Editing a minibinder against a DUF2577 protein

The target is a DUF2577 domain-containing protein from Chengkuizengella marina.

Target sequence: MKNIDKLAQMFKERENQDYIGVTIGNVISTSPLRISYGQSVILESRHLVISKTFFNSHAEKGDKVMMMPDNKLKKWYVIDTVVSM

Starting minibinder sequence: SSEEMRKELKEIVKKLKNFLKELAEKEGEEISAEGMIEFVRENFPNFMKSLEKYFTPEEIEKLFS

Modelled complex:
């Protein structure tokens, strides 16, 4: 596990207080794309801004992604996938 | 440790730079280091607070250069 991925997972699991301003999401479907975070939040494609890197990654159900919400919590920017063990 | 956090934040910035450049390219634009910093300050204030906790303004400019 890369250091950045471990750090992000640690903050999500321990604090989940937006400590560093990064949210780890879980891909729960890909057609259509849906990503969950926390206990009950499900983000659908209309809530997401994805990168070419993520689009080309061919993400699968169960993958983890690094996200940042905008300050109005209307869009979630999917920055990259996160390797988990 | 403070050194570990700086290292992790640098790696996050690398990913974020790539993301922001791709986002700008989608709009047919190029984005400067200054543009990226202003975008992050405006849209991701909690992440900017984290950067400012561990890096000086000069160091932040270098991170996005």
């Amino acid at each position: 596990m890369k250091n950045i991925d471990k750090l992000a997972q640690m903050f999500k699991e321990r604090e989940n207080q937006d400590y560093i301003g990064v949210t780890i999401g879980n891909v729960i479907s890909t057609s259509p794309l849906r990503i969950s975070y926390g206990q009950s939040v499900i983000l659908e494609s209309r809530h997401l801004v994805i990168s070419k890197t993520f689009f080309n990654s061919h993400a699968e159900k169960g993958d983890k992604v690094m996200m940042m919400p905008d300050n109005k919590l209307k869009k979630w920017y999917v920055i990259d996938t996160v390797v988990s063990m | 440790s403070s050194e570990e956090m700086r290292k992790e934040l640098k790696e996050i910035v690398k990913k974020l730079k790539n993301f922001l450049k791709e986002l700008a390219e989608k709009e047919g634009e190029e984005i400067s280091a200054e543009g990226m910093i202003e975008f992050v300050r405006e849209n991701f204030p909690n992440f900017m607070k984290s950067l400012e906790k561990y890096f000086t303004p000069e160091e932040i400019e270098k991170l996005f250069s």

Nothing here is measured: all structures and outcomes are computed predictions.

Is P45N predicted to let the binder engage the target more strongly? The proline, in the binder's third helix, rests against target N71. Yes, the prediction is for stronger binding, and this variant becomes the parent sequence. N45 hydrogen-bonds to target N71 through its backbone, and binder E8 gains a contact with target M10. Proline has no backbone NH to donate, so supplying one is the likely benefit.

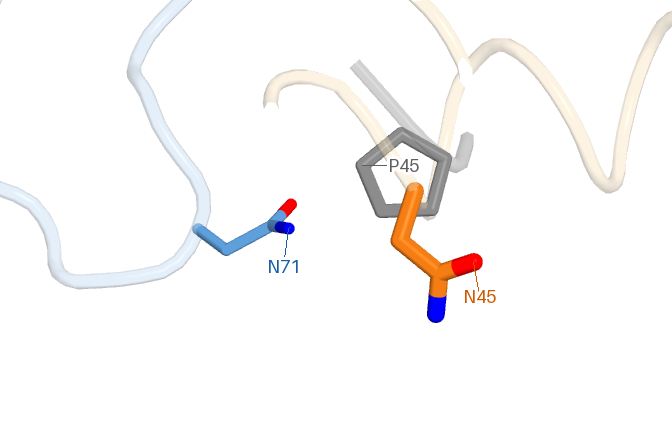
P45N beside target N71, with the old side chain in gray, the new one in orange and the target in blue. The close-ups each come from a single predicted structure, whose polar contacts are dashed; only those that persist from model to model count as bonds in the text.

Would ordering L16V+E42L give you a better predicted binder? L16, in the first helix, lies against target M68, while E42, in the second, bonds to target N71 through its backbone. No, the predicted binder is worse. Both contacts survive, but binder F44 and F47 lose target D70 and V22, respectively. The shorter valine may loosen the hydrophobic packing, though either edit could be responsible.

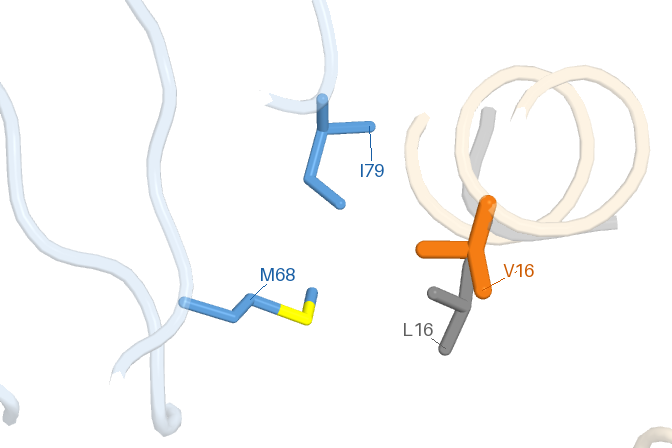
L16V with target M68 and I79.

Does the modelled binder hold the target better with E8F+F19W? Both sit in the first helix, where E8 touches target L7 and M10, and F19 nestles among target S51, Y77 and I79. No, predicted binding is far worse. The binder cannot be placed reliably. Tryptophan may be too bulky for the phenylalanine's site, but its effect cannot be separated from that of E8F.

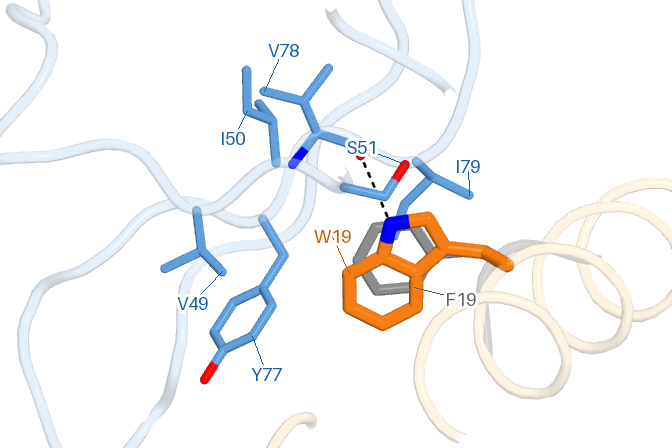
F19W among target residues including S51, Y77 and I79.

Is E25A+N45S a gain, a loss or a wash? E25, in the first helix, has no lasting target contact in the parent sequence, and N45 makes the backbone bond to target N71. It is a predicted wash, so the parent sequence stays. Serine keeps that bond and adds a side-chain hydrogen bond to the same residue, suggesting that the backbone matters most here.

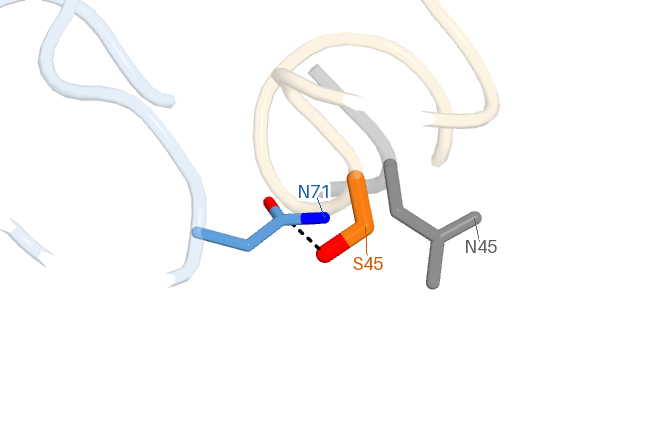
N45S beside target N71.

Will L23E strengthen the binder's predicted grip? This first-helix leucine only grazes target V49 and Y77. No, the modelled grip is weaker. The glutamate just brushes target I50, while binder M5 and K15 lose their packing against target R14 and D80, respectively. A charge is probably unwelcome at the edge of this largely nonpolar patch.

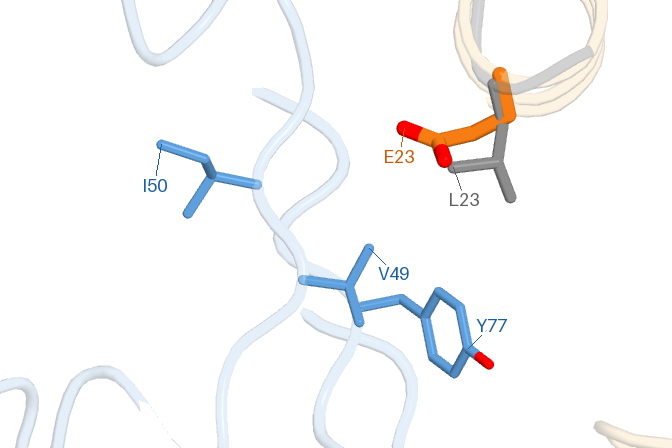
L23E with target V49, I50 and Y77.

Could a better binder be expected from ordering F19N, which replaces the ring lying against target S51, Y77 and I79? No, you should expect a far worse one. No dependable arrangement of the complex emerges. This edit comes alone, so it shows that F19 matters, probably because a small polar amide cannot cover the target's strands as a phenyl ring does.

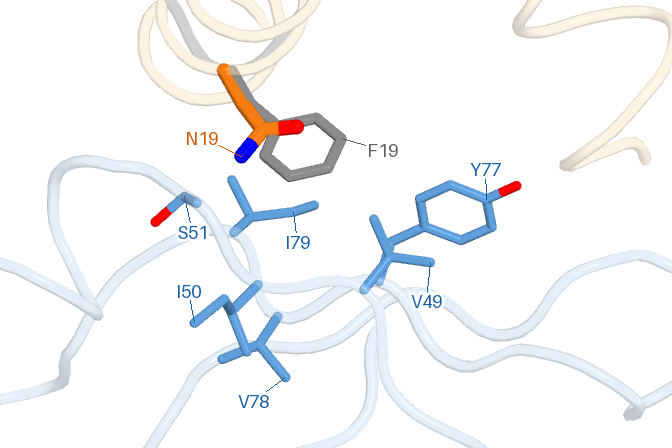
F19N overlaid on the parent sequence's pose, near target S51, Y77 and I79.

Does computed binding improve with F19S+L23F? F19 sits on target S51, Y77 and I79, and L23, one helical turn along, skims target V49 and Y77. No, it is predicted to be far worse. The binder's position is again uncertain. Apparently a ring at position 23 cannot stand in for the one removed from position 19.

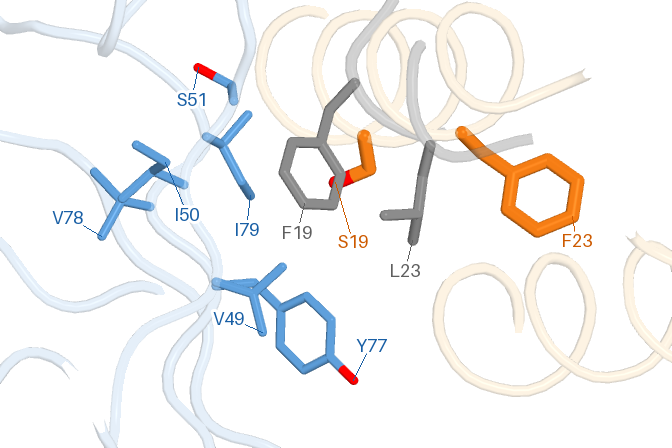
F19S+L23F overlaid on the parent sequence's pose, near target V49, S51, Y77 and I79.

A quick check on M5D+L16M: gain, loss or wash? In the first helix, M5 leans on target R14 and I20, and L16 on target M68. The computed result is a loss. M16 reaches both target M68 and I79, but D5 has no stable partner, and binder K15 and F47 stop packing against target D80 and V22. Losing the nonpolar reach of M5 may be the cost, although neither edit is tested alone.

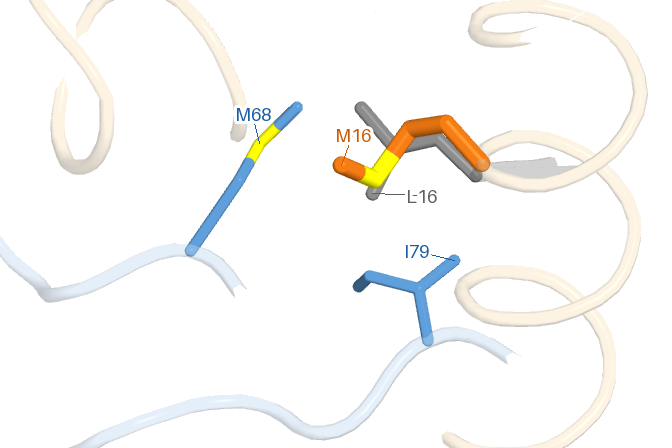
L16M with target M68 and I79.

Will E11I+F19H make the modelled binder engage more strongly? E11, in the first helix, makes no consistent contact, whereas F19 covers target S51, Y77 and I79. No, predicted engagement is far weaker. There is no trustworthy placement from which to read contacts. Histidine is aromatic but smaller and more polar than phenylalanine, so a ring alone may not suffice, though E11I could also contribute.

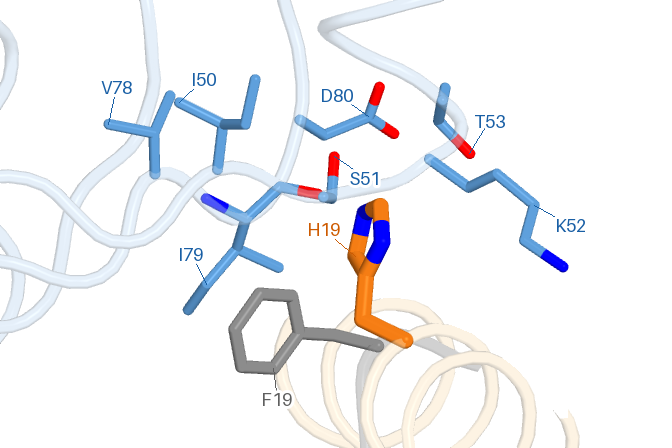
F19H overlaid on the parent sequence's pose, near target S51, V78 and I79.

Going by the predictions, would I12N be a better binder to order? The isoleucine, in the first helix, presses against target V22 and M66. No, it is predicted to be far worse. This single edit leaves the binder without a well-defined place on the target. Both partners are hydrophobic, and burying an amide against them would probably leave its hydrogen bonds unsatisfied.

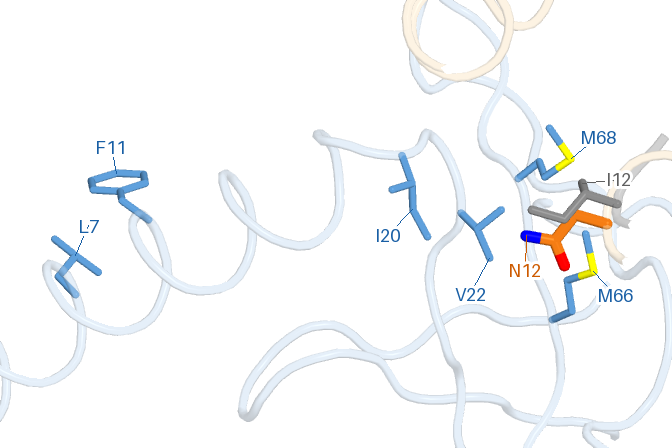
I12N among target residues including V22, M66 and M68.

Is the binder expected to do better with I12V+F39P? I12 contacts target V22 and M66, and F39, in the second helix, contacts target Y77. No, its modelled binding is worse. The binder shifts: V12 keeps only target M66, P39 makes a backbone-to-backbone hydrogen bond with target N71, and binder L16 leaves target M68. New hydrogen bonds to target T53 and T81 do not compensate. Valine may underfill its site, proline may distort the helix, or both.

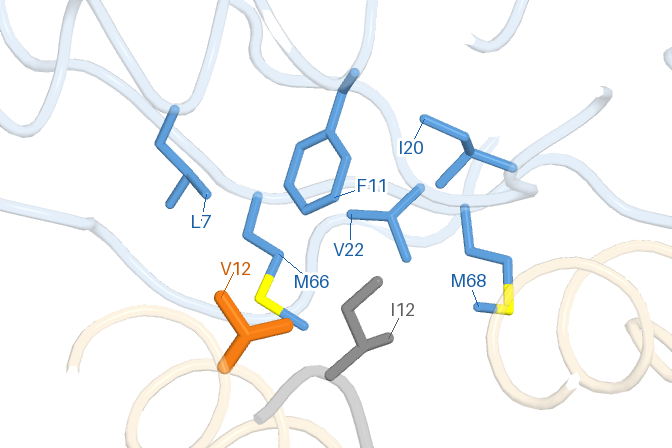
I12V among target residues including V22, M66 and M68.

Is R41K+N45P a gain, a loss or a wash? R41, in the second helix, has no regular target partner, and N45 bonds through its backbone to target N71. It is a predicted loss. K41 finds no partner either, and proline touches target N71 without the bond. Binder M5, E8 and S50 also lose contacts. This fits the idea that position 45 needs a backbone NH.

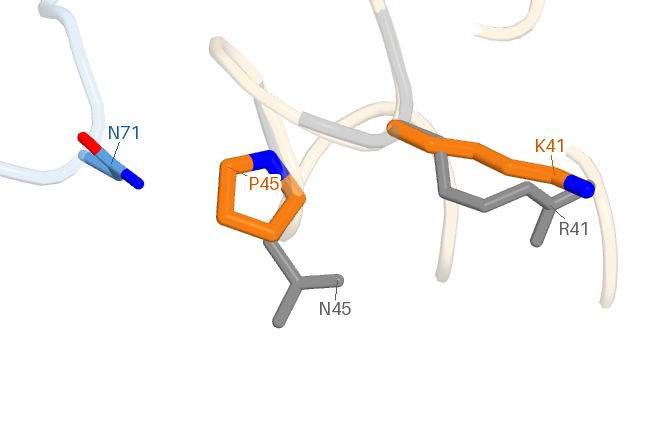
R41K+N45P with target N71, the old binder overlaid on the new pose.

Is E8Q+N45D expected to let the binder engage more strongly? E8 lies against target L7 and M10, and N45 has its backbone bond to target N71. Yes, stronger binding is predicted, and both edits enter the parent sequence. Q8 has no persistent contact, while D45 keeps the backbone bond and adds packing and a side-chain hydrogen bond with target N71. Those additions may help, but so might removing a charge near nonpolar target residues.

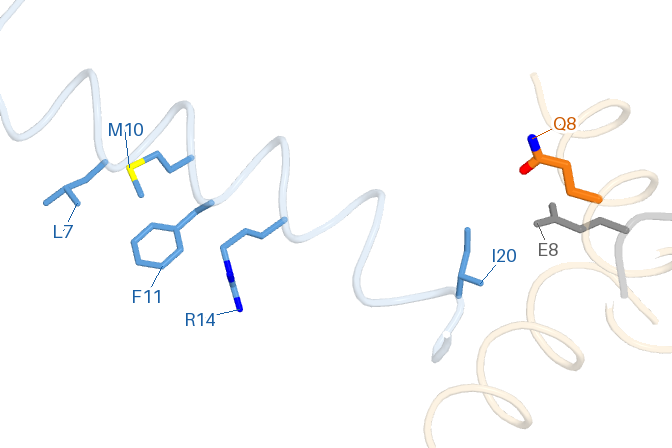
E8Q with target residues including L7, M10 and R14.

Would ordering K26E+N46H give you a better predicted binder than you have now? K26, in the first helix, holds nothing steadily, and N46, in the third, lightly brushes target Y19, I20 and G21. Yes, the predicted binder is better, and it becomes the parent sequence. E26 lies against target S51 and K52 and hydrogen-bonds to the latter's backbone, while H46 settles against target Y19. Binder L23 gains target S51, though binder E22 loses its hydrogen bonds to target T53. An acid beside a lysine and a ring against a tyrosine are both plausible contributors.

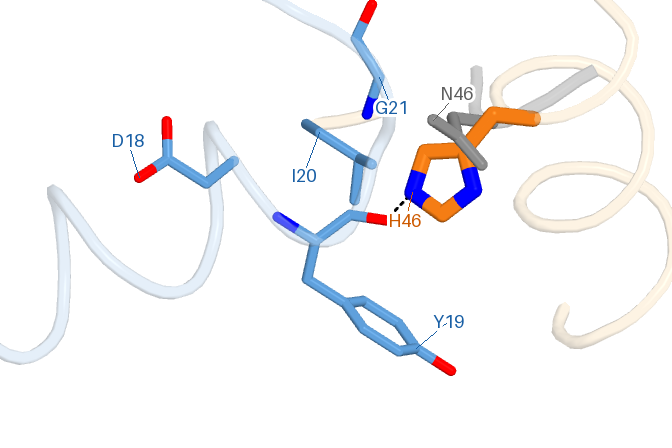
N46H with target D18, Y19, I20 and G21.

Is the binder predicted to bind better with D45N+E61K? D45 touches target N71 and bonds to it through both backbone and side chain, while E61, in the fourth helix, has no sustained contact. Yes, predicted binding improves, and both edits are carried forward. N45 retains the packing and backbone bond but drops the side-chain bond, K61 stays unengaged, and binder E22 regains its bonds to target T53. The contacts at the edited positions do not explain the gain.

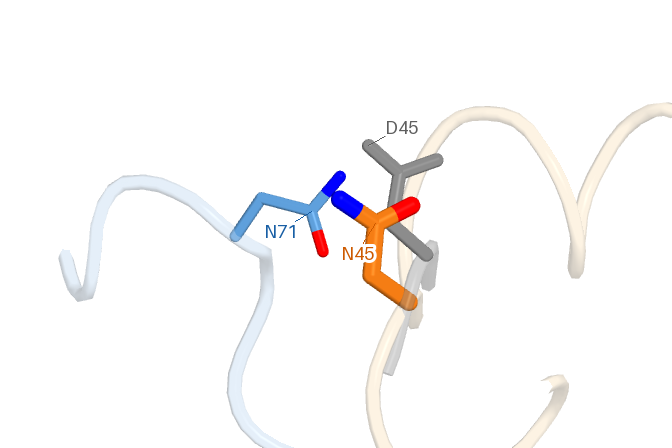
D45N beside target N71.

What about F19Q+L23I: gain, loss or wash? F19 now rests on target S51, Y77, V78 and I79, and L23 on target S51. The prediction is a large loss, so the parent sequence stands. Q19 hydrogen-bonds to the backbone of target V49 and keeps S51 and Y77, but gives up V78 and I79. Binder I23 touches target Y77, which binder F39 loses. A new polar bond probably cannot repay the lost hydrophobic cover.

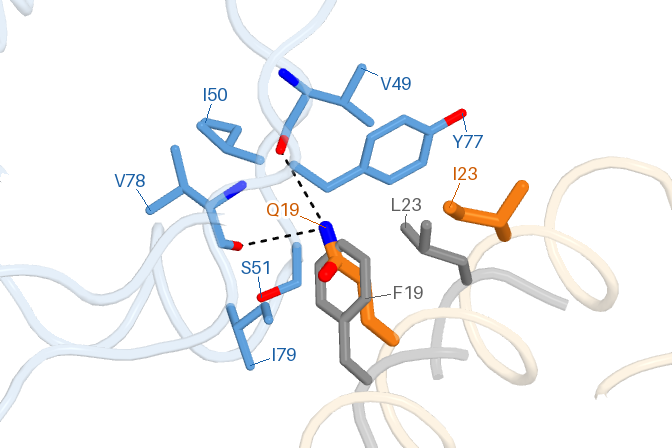
F19Q+L23I with target residues including V49, S51, Y77, V78 and I79.

The best design overall carries E8Q+K26E+P45N+N46H+E61K and is predicted to bind far better than the starting design, with a confidently modelled interface.

Final sequence: SSEEMRKQLKEIVKKLKNFLKELAEEEGEEISAEGMIEFVRENFNHFMKSLEKYFTPEEIKKLFS

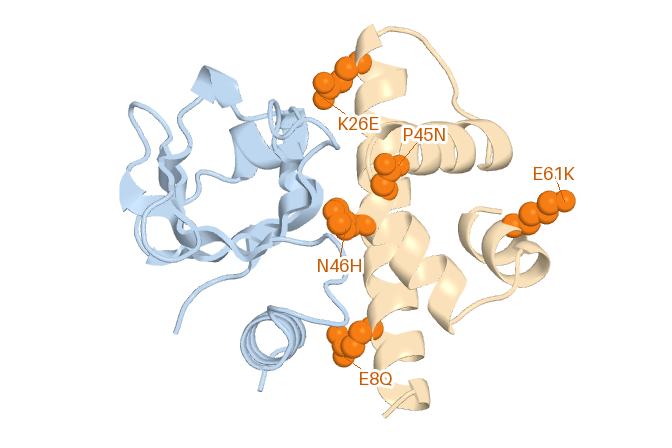
The whole final complex, with the target in pale blue, the binder in pale orange and the side chains that differ from the start as orange spheres.

The predictions favor a hydrophobic face on the binder's first helix: I12 against target V22 and M66, L16 against target M68, and F19 against target S51 and the strand from Y77 to I79. The evidence is firmest for I12 and F19, where asparagine alone is very damaging. Binder F39, F44 and F47 extend this packing over target Y77 and M68, and binder M5 reaches target I20.

Around that core, they favor a residue at binder position 45, such as asparagine, whose backbone can bond to target N71. They also favor, as a pair, binder E26 near target K52 and binder H46 against target Y19. Binder K15 forms a salt bridge with target D80 and binder E22 bonds to target T53, though neither is tested by an edit. The changes to avoid are proline at binder position 45, an acid at 23, a polar side chain at 12 and replacement of F19, since every variant lacking that phenylalanine is predicted to bind far worse.